# Editing a minibinder against a DUF370 domain-containing protein

The target is a DUF370 domain-containing protein from Bacillota.

Target sequence: MYLHIGDNQMIDIKKILAIFKVHPKKTEKSNPLEHYYKKLIILGSGNIKDVRCYIVTEEYLYGTPITLETIICRYKQLFSS

Starting binder sequence: MKKVKDMSEKEIKQAAKDFAKQILREYEEAVKKGETSYLRVKFPLGGYIYEFFNPTPKKLRKGADEAEQIIFLLLLNQ

Structure prediction before any mutation:
């Protein structure tokens, strides 16, 4: 089963470790997650300030402008009859 | 702990470790209840909420380790 997370990205739900919500804040200059993770992929505009949640997978960290609430809704729809 | 801005690096490191332990404890509780299809864990300092979808024990452990690292970086750079 695959989940749409923005920019026509489809992720195998088995590869998702966690999803977490962020609030846009006074991030004036840089993404604090940029230096630590192997690969950070920012979907949509590519602007970190537009990210509403991060999707943690084994290989990548995806930042998406799609809200956590929308992602949960899409996830649950995959299991609806 | 009161405010993240008043925390030392050591305190932030410990808070991140404690969050990983909290995730594991809440997973064990969910297993006891037979309700593991969806696990929501809220970090007590700030508005960070982690969602785990149908986690296996292996994936949950890995997700907790990642959450520790992510929380550390987020708090350290506030």
């Amino acid at each position: 089963m695959y989940l749409h997370i923005g920019d026509n990205q489809m992720i195998d739900i088995k590869k998702i470790l966690a999803i977490f919500k962020v609030h846009p804040k006074k991030t004036e200059k840089s993404n604090p997650l940029e230096h630590y993770y192997k690969k950070l992929i920012i979907l949509g505009s590519g602007n970190i300030k537009d990210v509403r949640c991060y999707i943690v997978t084994e290989e990548y960290l995806y930042g998406t402008p799609i809200t956590l609430e929308t992602i949960i809704c899409r996830y649950k729809q995959l299991f609806s009859s | 702990m009161k405010k993240v801005k008043d925390m030392s690096e050591k305190e932030i490191k410990q808070a991140a470790k404690d969050f990983a332990k909290q995730i594991l404890r809440e997973y064990e509780e969910a297993v006891k209840k037979g309700e593991t299809s969806y696990l929501r864990v809220k970090f007590p300092l700030g508005g960070y909420i982690y969602e785990f979808f149908n986690p296996t024990p292996k994936k949950l452990r890995k997700g907790a380790d990642e959450a520790e690292q992510i929380i550390f970086l987020l708090l350290l750079n506030q």

Every structure and binding effect described here is computed, and none has been measured.

## 1. Binder position 70

Would changing isoleucine 70 to methionine likely compromise the binder's hold? Unlikely; the predicted hold stays about the same. Ile70, in the binder's second helix, rests against target Phe20. Methionine also reaches target Leu33, Tyr36, Tyr54 and Leu61, without evident benefit. The starting design remains the template, the best design so far on which each edit is made.

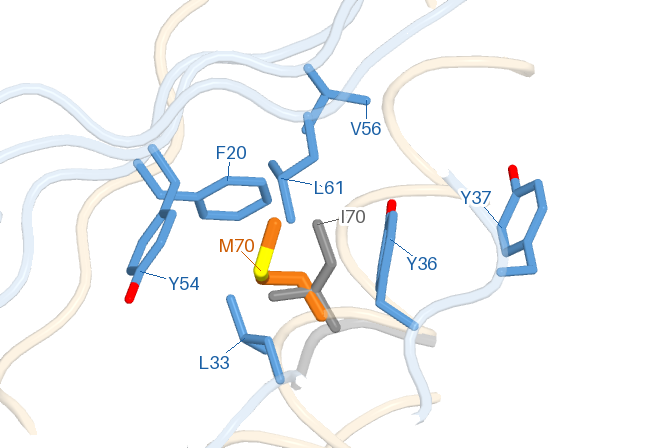
Isoleucine 70 (gray) to methionine (orange), with target residues including Phe20, Leu33 and Tyr36 in blue. In every panel, a dashed line is a polar contact in that particular model; only those that persist from model to model count as bonds in the text.

## 2. Binder position 47

Is predicted binding better after glycine 47 to histidine, or not? Not better; essentially unchanged. Gly47, in the binder's second strand, only grazes target Lys21 and His23. Histidine settles against that His23, apparently adding little, and the template keeps glycine.

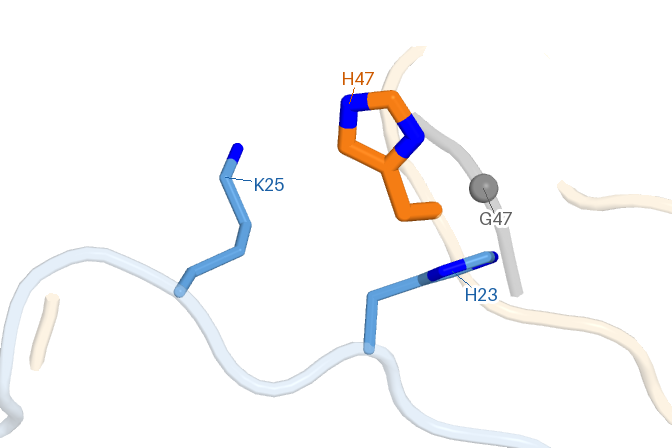
Glycine 47 to histidine, near target His23 and Lys25.

## 3. Binder position 49

If isoleucine 49 to methionine were adopted, would it be worth keeping? Not especially; modelled binding barely changes. This second-strand position forms a backbone hydrogen bond with target Lys21 whichever side chain it carries. Isoleucine stays.

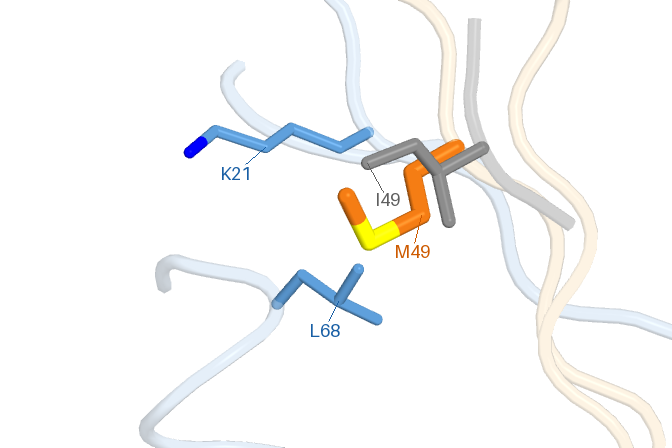
Isoleucine 49 to methionine, near target Lys21 and Leu68.

## 4. Binder position 77

Is binding preserved in the asparagine 77 to threonine variant? Yes, essentially preserved in the prediction. Both small polar residues meet target Pro32 from the end of the second helix, although binder Lys62 loses contact with target Leu17. The edit is not carried forward.

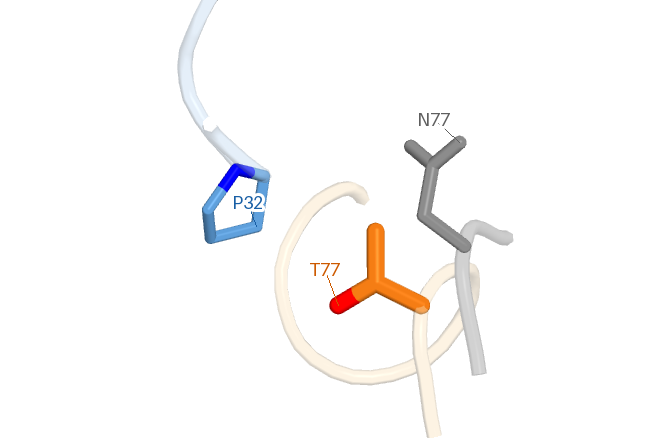
Asparagine 77 to threonine, beside target Pro32.

## 5. Binder position 49

Would isoleucine 49 to arginine likely loosen the hold? Unlikely; it is expected to stay much the same. The backbone bond to target Lys21 persists. Arginine adds a salt bridge to target Glu69 but brings its positive charge close to that of Lys21, so the effects may cancel. The template is unchanged.

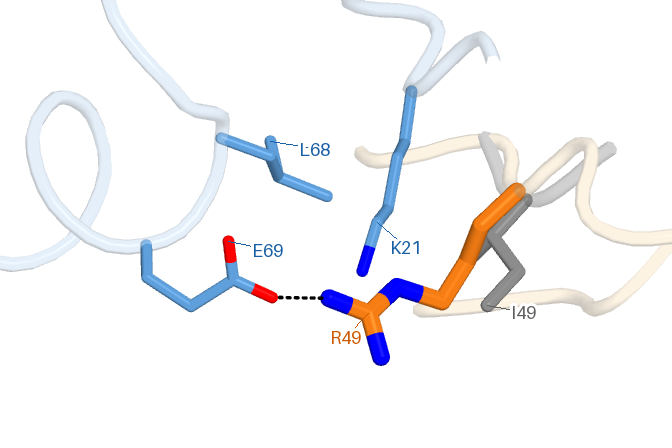
Isoleucine 49 to arginine, with target Lys21, Leu68 and Glu69.

## 6. Binder position 59

Is computed binding better after lysine 59 to methionine? Not better; about level. From the second helix, Lys59 touches target Leu17 and hydrogen-bonds to the backbone of target Lys14. Methionine keeps only the Leu17 contact, suggesting that the bond is dispensable. Lysine remains.

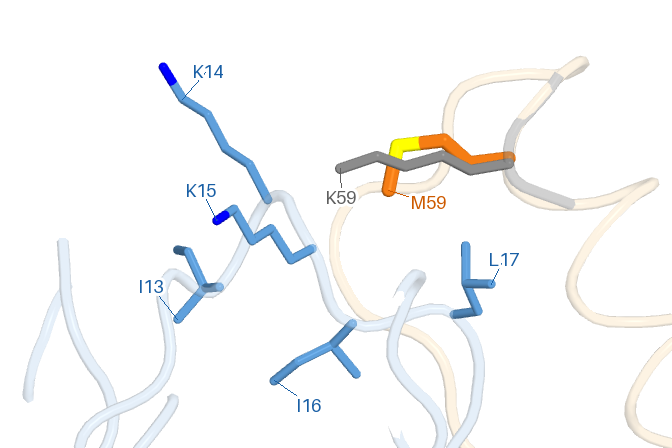
Lysine 59 to methionine, near target Lys14 and Leu17.

## 7. Binder position 50

If tyrosine 50 to tryptophan were adopted, would it be worth keeping? Yes, predicted binding improves. Both rings extend from the second strand onto target Ala18 and Phe20, and the larger one may cover this nonpolar patch better. Binder Phe53 also gains contact with target Ile71, while binder Lys59 trades its bond to the target backbone at Lys14 for one at Ile16. Trp50 enters the template.

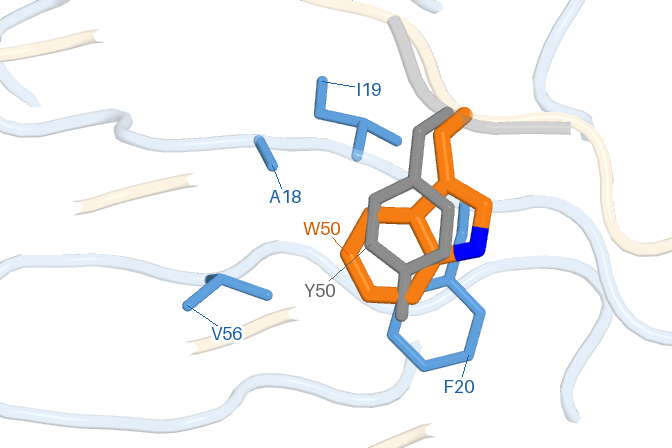
Tyrosine 50 to tryptophan, with target Ala18 and Phe20.

## 8. Binder position 53

Is binding preserved in the phenylalanine 53 to leucine variant? Preserved and improved, by prediction. On the second strand, Phe53 contacts target Ile19, Ile71, Ile72 and Tyr75; leucine retains just Ile19 and Tyr75. However, new hydrogen bonds join the backbone of binder Ser37 to target Tyr75, and binder Tyr38 to target Lys76. The smaller side chain may let its surroundings fit more snugly. Leu53 is carried forward.

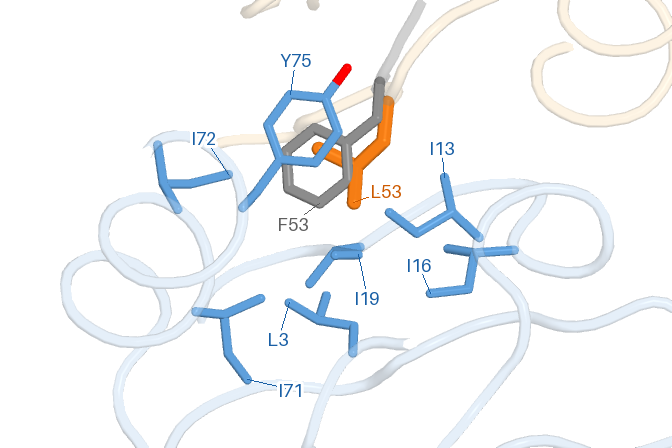
Phenylalanine 53 to leucine, among target Ile19, Ile71, Ile72 and Tyr75.

## 9. Binder position 59

Would lysine 59 to arginine likely compromise the hold? Unlikely; the modelled hold is similar. In the template, Lys59 hydrogen-bonds to the target backbone at Ile13 and Ile16. Arginine instead leans on target Lys14, again suggesting that this position's bonds matter little. The template keeps lysine.

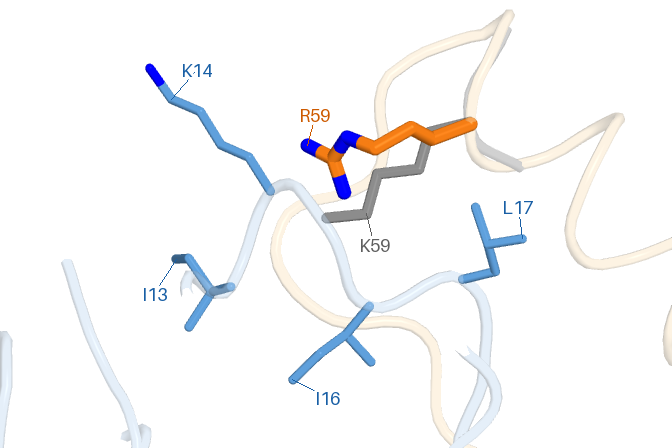
Lysine 59 to arginine, near target Ile13, Lys14 and Ile16.

## 10. Binder position 50

Is predicted binding better after tryptophan 50 to methionine, or not? Not better; roughly unchanged. Methionine still covers target Ala18 and Phe20, and binder Phe19 and Tyr48 now also touch that Phe20. This nonpolar packing may offset the loss of hydrogen bonds to target Tyr75 and Lys76. Tryptophan stays.

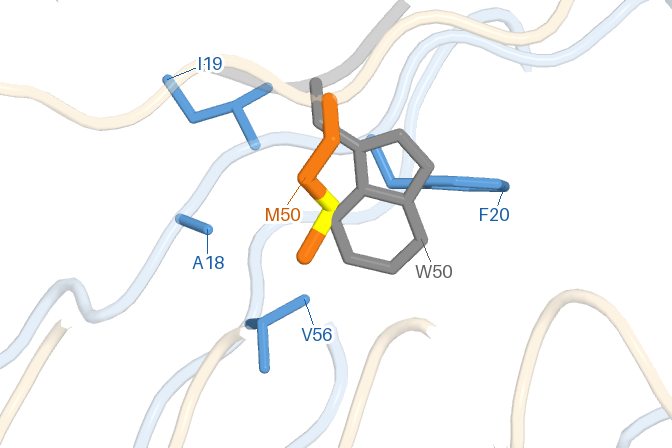
Tryptophan 50 to methionine, with target Ala18 and Phe20.

## 11. Binder position 53

If leucine 53 to tyrosine were adopted, would it be worth keeping? No, computed binding declines. Tyrosine meets target Ile19 and Tyr75 as leucine does, but binder Tyr38 loses its contacts with target Tyr75 and Lys76. A bulky ring with a polar hydroxyl probably fits this hydrophobic site less well. Leucine is retained.

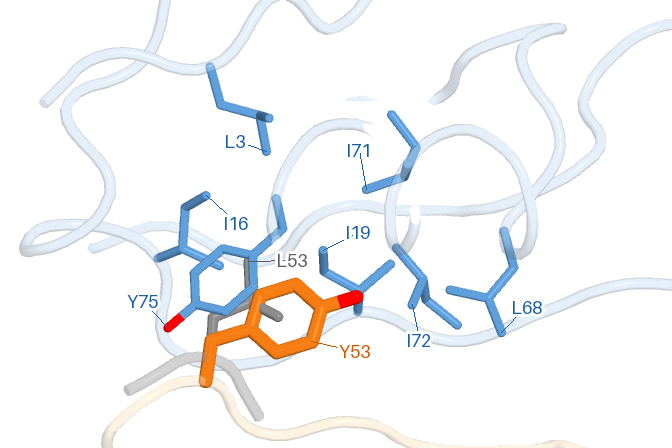
Leucine 53 to tyrosine, near target Ile19 and Tyr75.

## 12. Binder position 49

Is binding preserved in the isoleucine 49 to valine variant? Yes, it is predicted to be essentially intact. The shorter valine keeps the backbone bond to target Lys21 and the contact with target Leu68, but no longer lies against Lys21. The backbone of binder Gly47 gains a bond to target His23. Isoleucine remains.

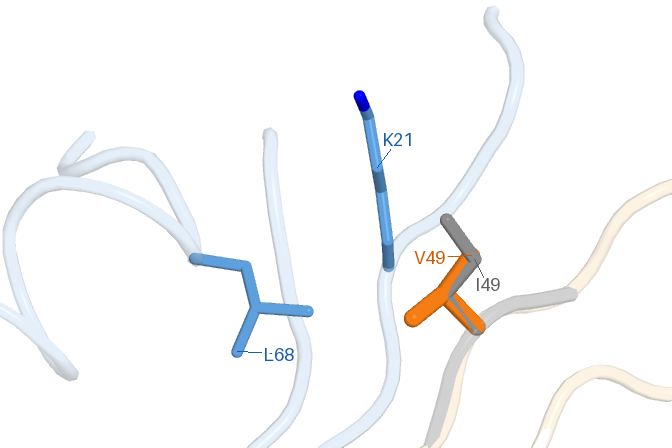
Isoleucine 49 to valine, with target Lys21 and Leu68.

## 13. Binder position 37

Would serine 37 to proline likely weaken the hold? Unlikely; the computed hold hardly moves. In a binder loop, Ser37 bonds through its backbone to target Tyr75, which proline only brushes. Binder Tyr38 and Asn54 also lose contacts with that tyrosine, so these links appear expendable. The edit is set aside.

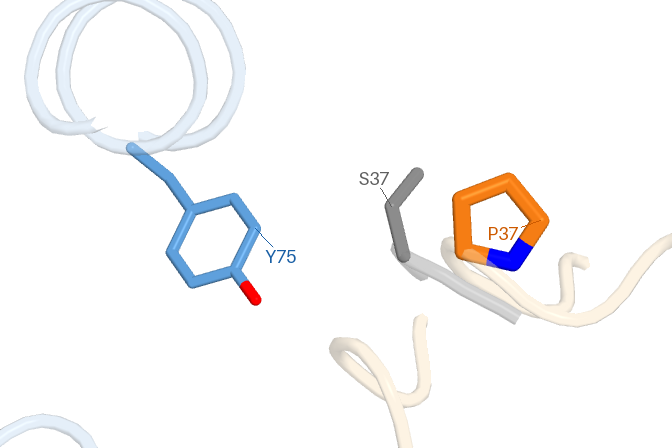
Serine 37 to proline, beside target Tyr75.

## 14. Binder position 53

Is binding better after leucine 53 to lysine, or not? No, it is predicted to be worse. Lysine keeps contact with target Tyr75 but exchanges target Ile19 for Ile72, and nearby hydrogen bonds to target Tyr75 and Lys76 disappear. Placing a charge among hydrophobic side chains is a likely cost. The template keeps leucine.

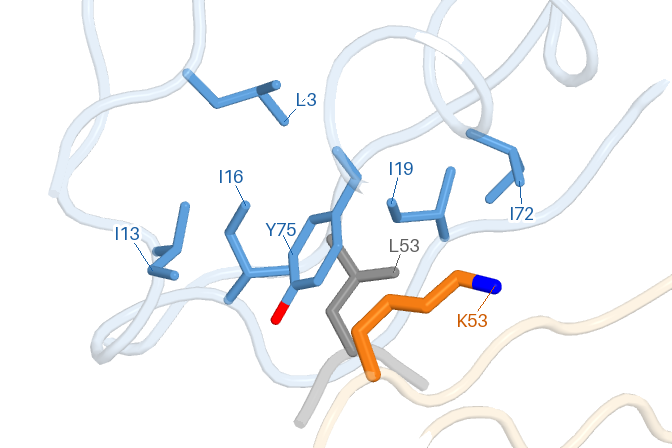
Leucine 53 to lysine, among target Ile19, Ile72 and Tyr75.

## 15. Binder position 48

If tyrosine 48 to tryptophan were adopted, would it be worth keeping? Not especially; predicted binding barely changes. Either second-strand residue only skims target Lys21, so the larger ring seems to find little extra surface to cover. Tyrosine stays.

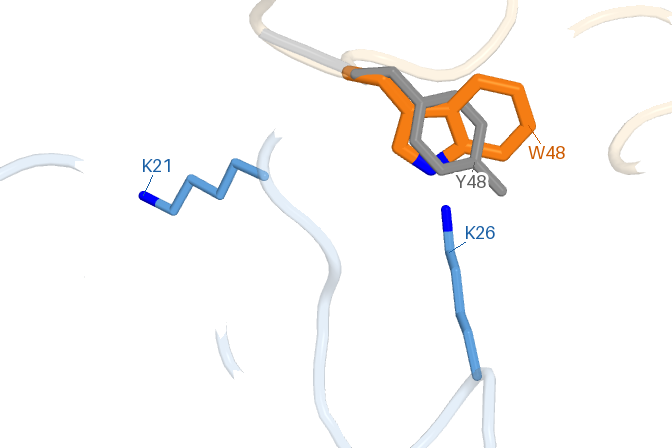
Tyrosine 48 to tryptophan, near target Lys21 and Lys26.

## 16. Binder position 50

Is binding preserved in the tryptophan 50 to tyrosine variant? No, modelled binding is reduced, consistent with trial 7. Contact with target Ala18 and Phe20 persists, while hydrogen bonds to target Tyr75 and Lys76 are lost. The methionine variant loses those too without penalty, so tyrosine's polar hydroxyl or poorer fit is a more plausible cause. Tryptophan remains.

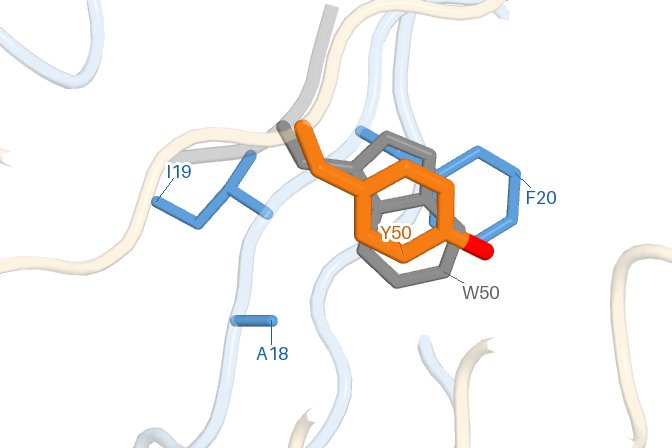
Tryptophan 50 to tyrosine, with target Ala18, Ile19 and Phe20.

## 17. Binder position 74

Would leucine 74 to valine likely compromise the hold? Unlikely; the predicted hold is about the same. Leu74, on the second helix, touches target Pro32 and Leu33. The shorter valine reaches only Leu33, while binder Glu66 and Gln69 pick up target Leu17 and Tyr36, respectively. The template is unchanged.

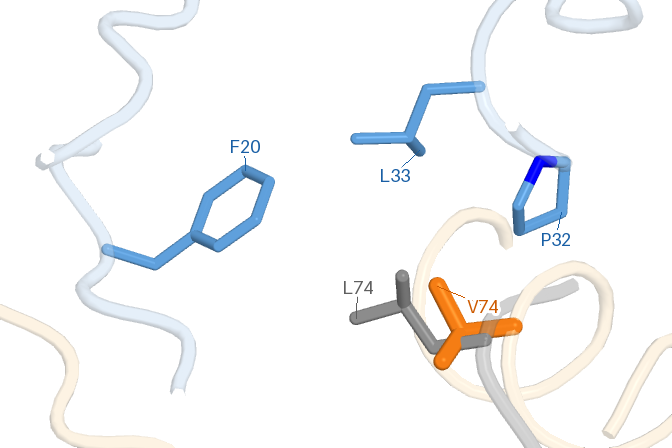
Leucine 74 to valine, near target Pro32 and Leu33.

## 18. Binder position 51

Is predicted binding better after glutamate 51 to leucine, or not? Better, yes. On the second strand, Glu51 pairs its backbone with target Ile19 and holds a charged side chain against target Leu68 and Ile72. Leucine keeps these contacts and also nestles against Ile19, probably suiting this oily surface better. Binder Leu73 also gains contact with target Pro32 and Leu33. Leu51 joins the template.

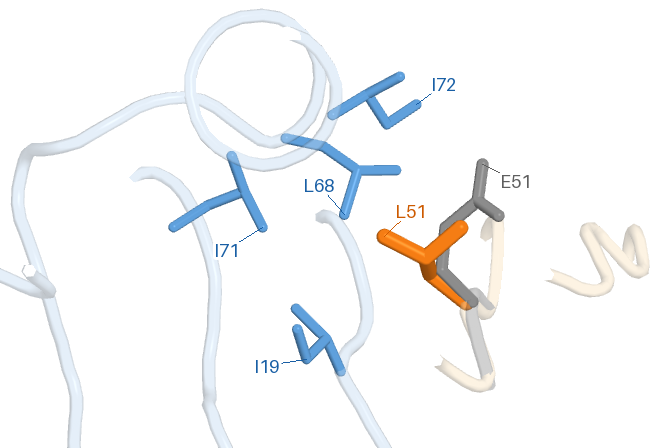
Glutamate 51 to leucine, with target Ile19, Leu68 and Ile72.

## What this target wants from a binder

The best design combines tyrosine 50 to tryptophan, glutamate 51 to leucine and phenylalanine 53 to leucine. Its predicted binding is far better than the starting design's, and its interface is modelled with confidence.

Final binder sequence: MKKVKDMSEKEIKQAAKDFAKQILREYEEAVKKGETSYLRVKFPLGGYIWLFLNPTPKKLRKGADEAEQIIFLLLLNQ

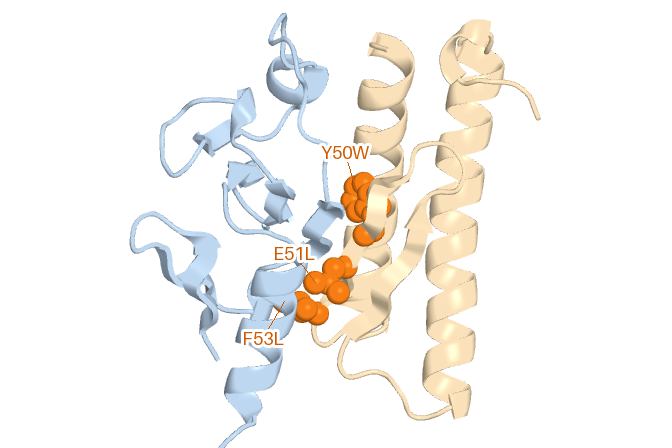
The final complex, with the target pale blue, the binder pale orange and side chains that differ from the start as orange spheres.

The predictions favor a binder strand that pairs its backbone with target Ile19 and Lys21 and carries well-fitted hydrophobic side chains. Binder position 50 does better with tryptophan or methionine than with tyrosine over target Ala18 and Phe20. Position 51 favors leucine over glutamate against target Ile19, Leu68 and Ile72. Position 53 favors leucine beside target Ile19 and Tyr75, where phenylalanine, tyrosine and lysine all fare worse.

The binder's second helix covers target Leu17, Phe20, Pro32, Leu33 and Tyr36. It tolerates the edits tried, as do binder positions 37 and 47 to 49, and extra contacts at these sites bring no clear predicted gain. The predictions favor avoiding charged side chains at binder positions 51 and 53, tyrosine at 50, and bulky rings at 53.